# Editing a minibinder against an anti-sigma regulatory factor

The target is an anti-sigma regulatory factor from Glycomycetaceae, or possibly one domain of it.

Target sequence: MPVSDEREDVLLLDVPSTGDYLSVLPTATAAVATRLGFSLDEIEDLRAAVNAAVALLIPAEPGRSRPFRRKPSDQPLHCRLAVGEETLQIALSRPKGEPLPDSGSYQWQVLRALTDEVEAHVEGSTTTITISQRRPPTEADADTQRHQIY

The binder is a helical protein of 69 residues, starting as: MPYKGAIEFLKKNGIDISSLTSRQKEAVYILVDAYLKNPDSGNFEFLGYIASDDESFKELVKEFIKIIQ

The two are predicted to dock like this:
């Protein structure tokens, strides 16, 4: 049922999987969404969704048994923003990641609440979470819809 | 009524989420409901991660810390 939507990559990022640079990901997503005309509420939801997806891919250690500086620094987090006519897609990938929580978990329920569509894919040792959000209509799309006859 | 327990918990503790988007409110209800079922689930830390660059969520996290300590 998803509409076929040919997308173009508009941003490719690799950030260290430490905490100092992870905030670039929701910020970059918000910047692209702003250019695409997403509302302020939609952008706030996207920021939260990206942060949630990052938290699934790089879970915090429970408790405080070790120094804050645990660094899986040889494995960056990859982010791909792709824009199509109908969607903005955000694909977040981490090689050698830990297993994701079960699809019935509260973490996934939150991600689904914040997004139009979200899914995970594991290929080899790489886990990818892909968020897909429908773009607001453009001026051209709105004009086309007004002239269509059923 | 979905999330009735979460809504009552927020109301009882004076936590106002009216400034959040509709989707963000649902995310909060999911997290509060998970907390009520299992207070040690770590869902509070998850709320902190999704709020890390949003001022409305940051204030919500601070209110939660006061309540669950």
């Amino acid at each position: 049922m998803p509409v076929s939507d040919e997308r173009e990559d508009v941003l490719l990022l690799d950030v260290p999987s430490t905490g100092d640079y992870l905030s670039v990901l929701p910020t970059a997503t918000a910047a692209v969404a702003t250019r695409l005309g997403f509302s302020l509420d939609e952008i706030e939801d996207l920021r939260a969704a990206v942060n949630a997806a990052v938290a699934l891919l790089i879970p915090a250690e429970p408790g405080r048994s070790r120094p804050f500086r645990r660094k899986p620094s040889d494995q960056p987090l990859h982010c791909r923003l792709a824009v199509g006519e109908e969607t903005l897609q955000i694909a977040l990938s981490r090689p050698k990641g830990e297993p994701l929580p079960d699809s019935g978990s509260y973490q996934w329920q939150v991600l689904r609440a914040l997004t139009d569509e979200v899914e995970a894919h594991v290929e080899g040792s790489t886990t990818t979470i892909t968020i897909s959000q429908r773009r607001p209509p453009t001026e051209a799309d709105a004009d086309t819809q007004r002239h269509q006859i059923y | 009524m979905p999330y009735k327990g979460a809504i009552e918990f927020l109301k009882k503790n004076g936590i106002d989420i009216s400034s959040l988007t509709s989707r963000q409110k649902e995310a909060v209800y999911i997290l509060v409901d998970a907390y009520l079922k299992n207070p040690d689930s770590g869902n509070f830390e998850f709320l902190g991660y999704i709020a890390s660059d949003d001022e409305s969520f940051k204030e919500l996290v601070k209110e939660f810390i006061k309540i669950i300590q």

The target's site is mostly helical. It combines nonpolar and aromatic residues, including A52, A55, Y106, V110 and L114, with polar ones, including D41, E44, D45, R47, N51 and D116. All structures and binding changes here are computed predictions, not laboratory measurements.

Every edit is in the binder, and each variant is built on the best design so far.

## F46E

Binder F46, in helix 3, lies against target A52, A55, L56, Y106, Q107 and V110. Would you expect F46E to destabilise the complex?

Prediction: No, stability likely stays about the same. Glutamate only grazes target Y106, and the contacts do not explain why losing so much packing is tolerated. The starting design stays.

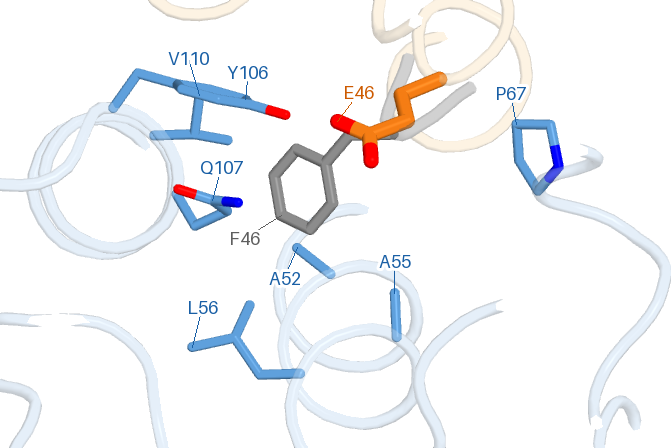
F46E near target A52, A55, L56, Y106 and V110, with the old side chain gray, the new one orange and target residues blue. Throughout, dashed lines are the polar contacts of just the one model drawn; the text goes by what most predictions agree on, which may be fewer bonds.

## Q24L

Binder Q24, in helix 2, only brushes target E44, D45 and L114. Where does the Q24L variant land relative to the starting design?

Prediction: Above it, so Q24L is carried forward. Leucine settles against target E44 and L114. Binder G42 gains a backbone hydrogen bond to target Y106, while binder Y49 leaves target A60. Closer nonpolar packing may help in this setting.

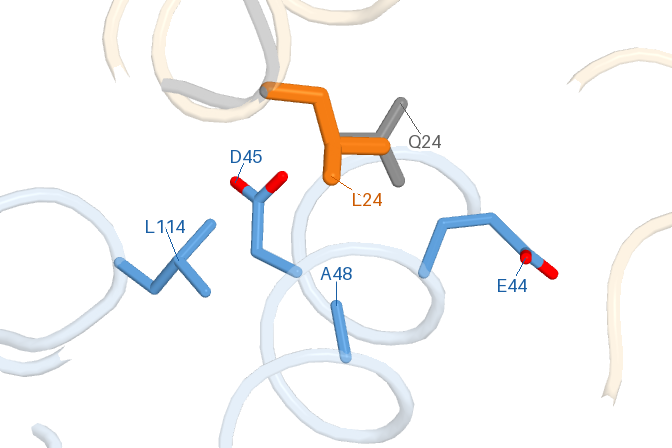
Q24L beside target E44, D45, A48 and L114.

## L24I+E26M+L31W+F46K

In helix 2, binder L24 touches target E44 and L114, binder E26 meets target A113, and binder L31 meets target Y106 and V110. Binder F46 covers the target patch around A55 and V110. You need a binder at least as good as the best design so far. Does L24I+E26M+L31W+F46K clear that bar?

Prediction: No, it falls short. The binder shifts, and although its I24 adds target D45 and A48, its M26 only skims target A113, W31 loses target V110 and K46 has no lasting partner. Disturbed packing is a plausible cause, but no single edit can be blamed.

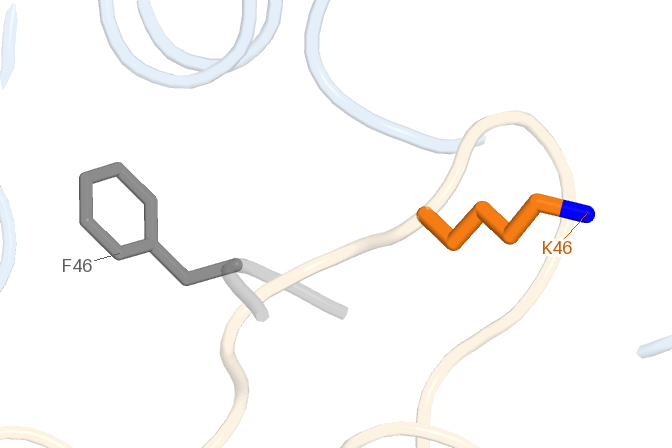
F46K, with the old binder overlaid on the new pose and no target residue close enough to draw.

## L24A+Y49E+S52K+F57L

Binder L24 touches target E44 and L114. In the binder's helix 3, Y49 rests on target A55 and S52 hydrogen-bonds to target N51, while F57 in helix 4 has no consistent target contact. Is complex formation favoured or disfavoured by L24A+Y49E+S52K+F57L?

Prediction: Neither, and the edits are not kept. Binder E49 still reaches target A55, while the binder's A24 and K52 make only glancing contacts and L57 makes no steady one. Leucine at 24 seems dispensable here, unless the other edits compensate.

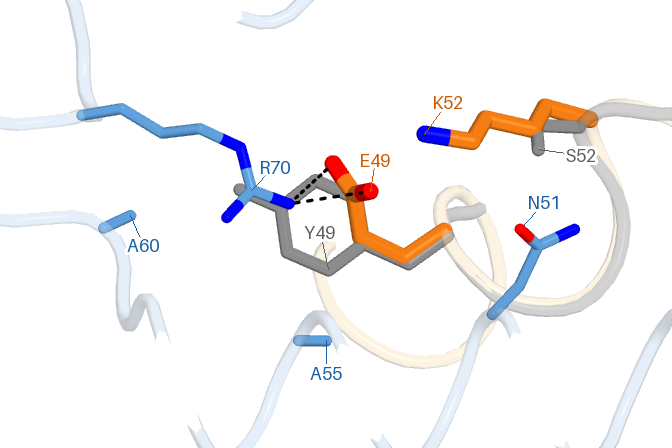
Y49E+S52K with target N51, A55, A60 and R70.

## N43I+I50V+S52K+D54N

Along the binder's helix 3, N43 touches target Y106, I50 touches target A48 and A52, and S52 hydrogen-bonds to target N51. Binder D54, in the following loop, sits near the like charge of target E44. How does N43I+I50V+S52K+D54N affect affinity?

Prediction: Modelled affinity increases, and all four edits are carried forward. Binder I43 packs against target Y106 and forms a backbone hydrogen bond to it, as binder G42 loses its own. Binder V50 keeps both alanine contacts, K52 leans on target N51, and N54 hydrogen-bonds to target E44. Trading repulsion for a hydrogen bond may contribute, though the gain belongs to the set.

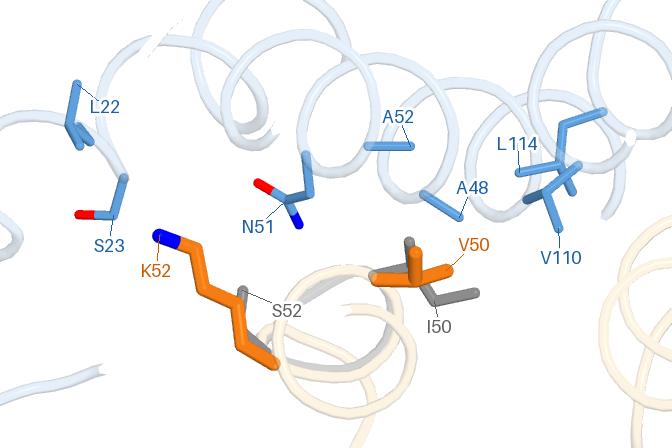
I50V+S52K among target residues including A48, N51 and A52.

## N38S

Binder N38 lies in a loop, without lasting target contact. How should the N38S variant be ranked against the best design so far?

Prediction: Level with it, so the edit is dropped. Serine finds no partner either, which probably explains the result.

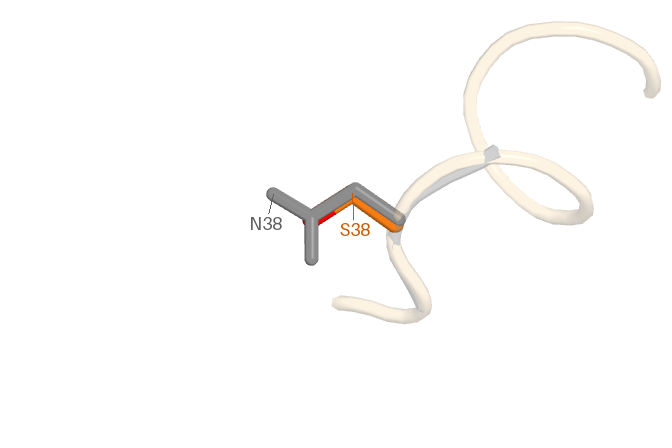
N38S, with no target residue near enough to show.

## L31Y

Binder L31, in helix 2, nestles against target Y106 and V110. Would you expect L31Y to destabilise the complex?

Prediction: Yes, the complex is likely destabilised. Tyrosine keeps both partners, but binder A27 loses target V110 and binder R23 loses its hydrogen bond to the backbone of target L114. The larger ring may nudge helix 2 out of a close fit, and leucine stays.

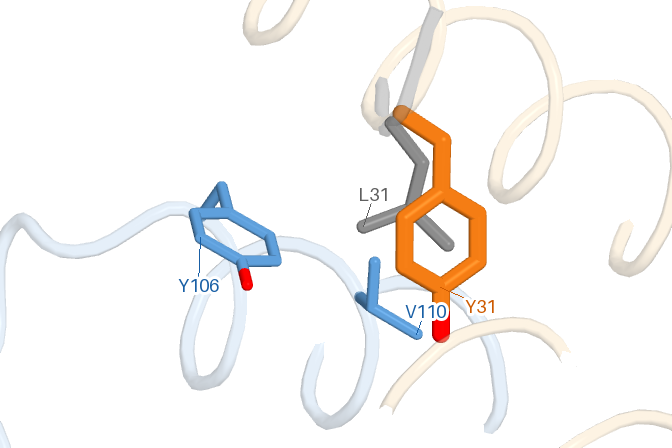
L31Y against target Y106 and V110.

## V50E

Binder V50, in helix 3, rests on target A48 and A52. Where does the V50E variant land relative to the best design so far?

Prediction: Below it, so valine stays. The binder moves, and its E50 lies against target R66, hydrogen-bonding to that residue's backbone. Despite new backbone hydrogen bonds to target Y106, binder A27 and F46 lose target V110, and binder Y49 loses target A55. The alanine surface probably offers a charged group too little to offset shedding its water.

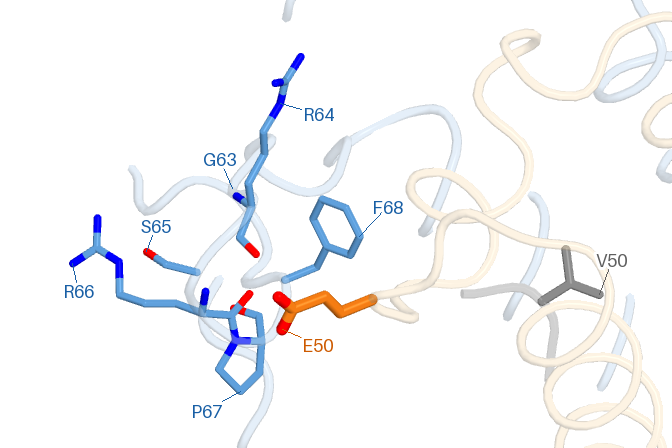
V50E near target S65, R66 and P67, with the old binder overlaid on the new pose.

## A34E

Binder A34, in helix 2, touches target Y106. Is the A34E variant at least as good as the best design so far?

Prediction: Yes, it matches that design without replacing it. Glutamate still lies against target Y106, perhaps with its charged tip left in water.

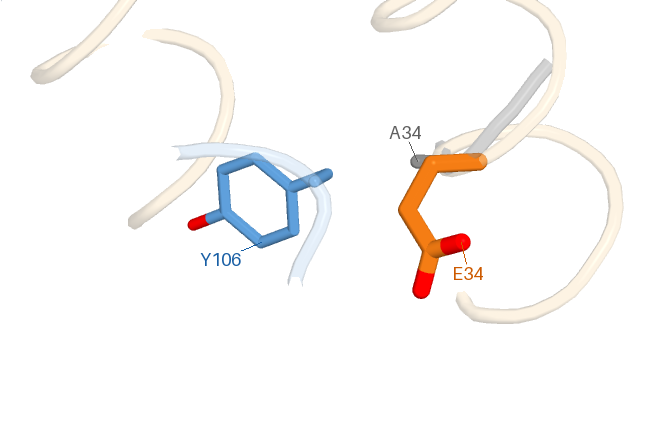
A34E next to target Y106.

## E26K

Binder E26, in helix 2, leans on target A113. Is complex formation favoured or disfavoured by the charge reversal E26K?

Prediction: Neither, and glutamate stays. Lysine touches the same alanine, suggesting that this contact uses the side chain's carbon stem and is indifferent to its charge.

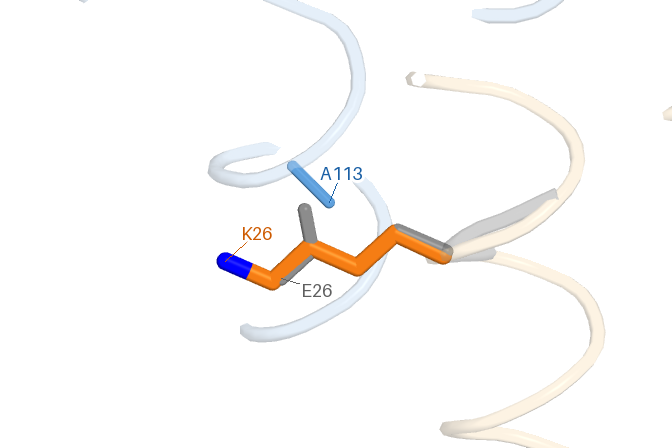
E26K next to target A113.

## Y49I

Binder Y49, in helix 3, now contacts target N51, V54 and A55. What effect does Y49I have on affinity?

Prediction: Computed affinity shows no discernible change, and the edit is not kept. Isoleucine retains target N51 and A55, while binder V50 loses target A48 and A52. The aromatic ring appears unnecessary.

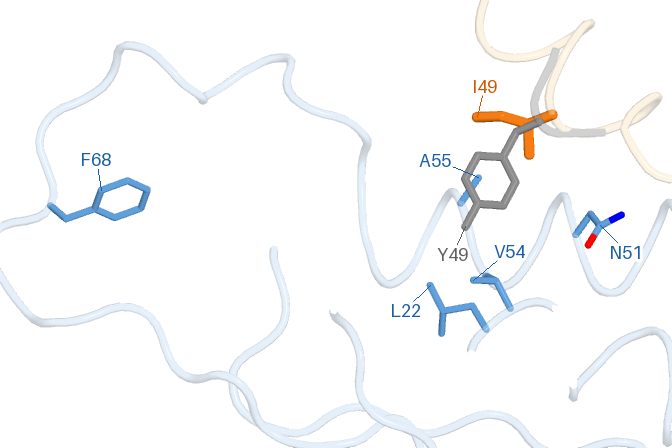
Y49I with target L22, N51, V54, A55 and F68.

## Y49L

Binder Y49 again starts against target N51, V54 and A55. How should the Y49L variant be ranked against the best design so far?

Prediction: Level with it, so tyrosine stays. Leucine keeps only target A55, and binder R23 loses its packing against target A113. Every side chain tried at 49 reaches target A55, which may be all this position needs.

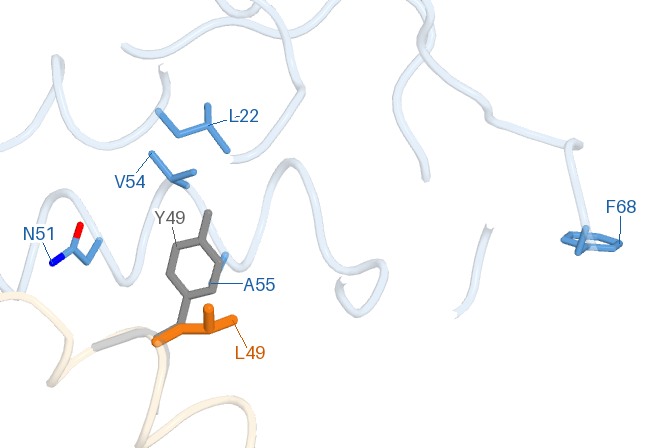
Y49L with target L22, N51, V54, A55 and F68.

## K11E+L24Q+P39K+E63K

Binder L24 now rests on target L114. The binder's K11 in helix 1, P39 in a loop and E63 in helix 4 have no persistent target contacts. Would you expect K11E+L24Q+P39K+E63K to destabilise the complex?

Prediction: No, stability is likely unchanged, and the set is dropped. Binder Q24 just brushes target E44, D45 and L114, the other edited residues remain unengaged, and binder R23 loses its hydrogen bond to the backbone of target L114. Undoing Q24L shows no cost here, so leucine's advantage may depend on the surrounding sequence.

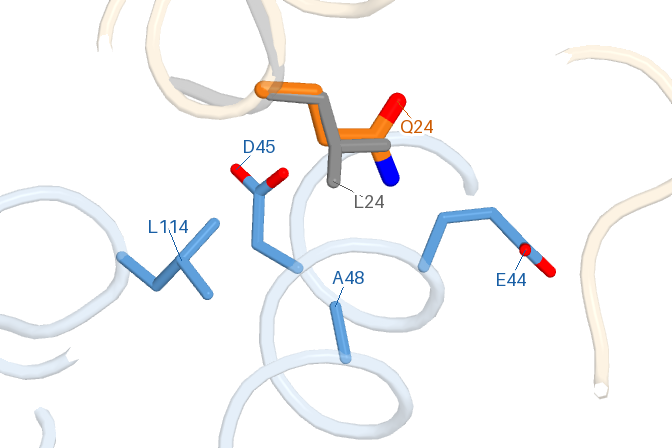
L24Q beside target E44, D45, A48 and L114.

## N54H

Binder N54 hydrogen-bonds to target E44 from the loop after helix 3. Where does the N54H variant land relative to the best design so far?

Prediction: Below it, so asparagine stays. Histidine touches target E44 but loses the hydrogen bond. The amide probably places its donor better than the ring can.

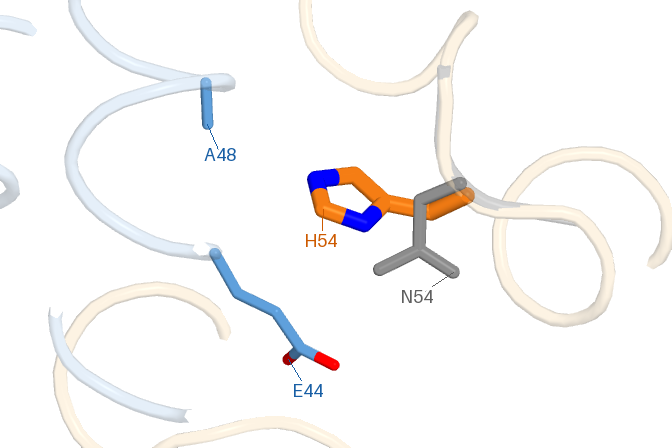
N54H near target E44 and A48.

## D53S

Binder D53, in the same loop, hydrogen-bonds to target N51. Does the D53S variant clear the bar set by the best design so far?

Prediction: Yes, it surpasses it, and D53S is carried forward. Serine keeps the hydrogen bond and also packs against target R47, although binder V50 loses target A48 and A52, and binder K52 loses target N51. A small neutral group may fit more easily, with less negative charge near the target's acidic residues.

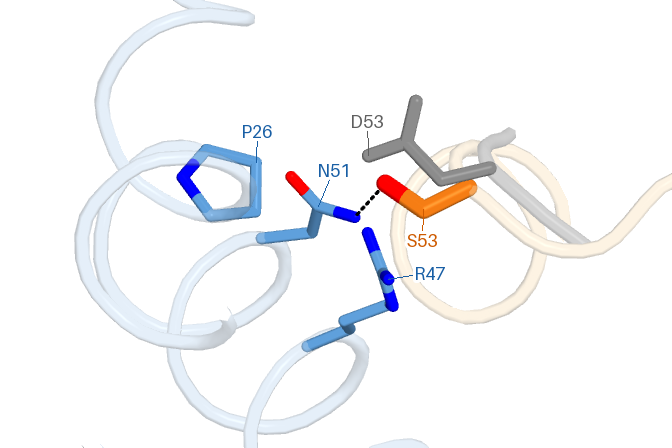
D53S with target P26, R47 and N51.

## L24W+E26I+I30V+F46V

In the binder's helix 2, L24 touches target L114, E26 touches target A113, and I30 touches target Y106, Q109 and V110. Binder F46 spans target A52, A55, Y106, Q107 and V110. Is complex formation favoured or disfavoured by L24W+E26I+I30V+F46V?

Prediction: Strongly disfavoured, and the edits are dropped. Binder V46 reaches only target Y106 and Q107, binder W24 adds target A48, and binder I26 and V30 keep their partners. Binder V50 regains target A52, but binder R23 loses its hydrogen bond to the backbone of target L114. Extra bulk at 24 with less at 30 and 46 may spoil the fit. Since F46E is tolerated earlier, losing that ring is not a sufficient explanation.

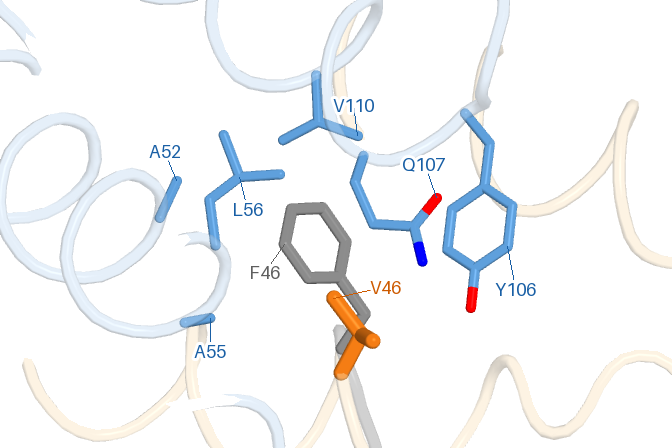
F46V with target A52, A55, L56, Y106, Q107 and V110.

## The final design and what the target wants

The best design overall carries Q24L+N43I+I50V+S52K+D53S+D54N. It is predicted to bind far better than the start, with a confidently modelled interface.

Final sequence: MPYKGAIEFLKKNGIDISSLTSRLKEAVYILVDAYLKNPDSGIFEFLGYVAKSNESFKELVKEFIKIIQ

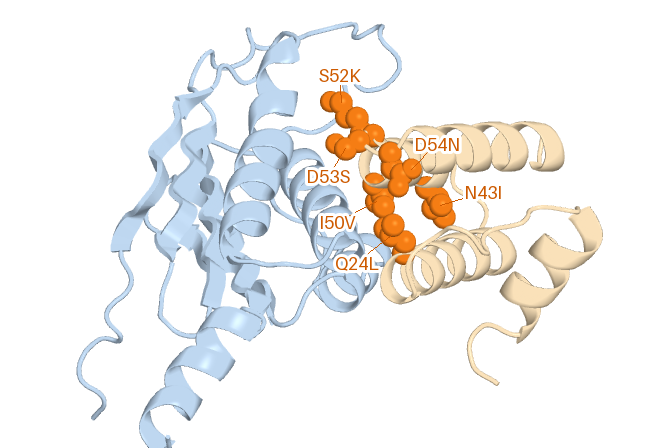
The final complex, with the target pale blue, the binder pale orange and side chains that differ from the start as orange spheres.

The predictions favour a compact nonpolar face on helix 2, where binder L24, A27, I30, L31 and A34 together cover target Y106, V110 and L114. Binder I43 and F46 extend that packing from helix 3. Binder T21 hydrogen-bonds to target D45, and binder R23 forms a salt bridge with target D116 and hydrogen bonds to the adjoining backbone, though no edit tests either residue.

In the loop after helix 3, the predictions favour small, neutral polar side chains: serine at 53 for target N51 and R47, and asparagine at 54 for target E44. Leucine at 24 helps in one setting but is not always needed, and binder positions 26, 34, 38 and 49 accept the single edits tried.

The predictions argue against tyrosine at 31, glutamate at 50 and histidine at 54. They also disfavour both combinations that remodel helix 2 together with position 46, even though that position alone tolerates glutamate in the starting design.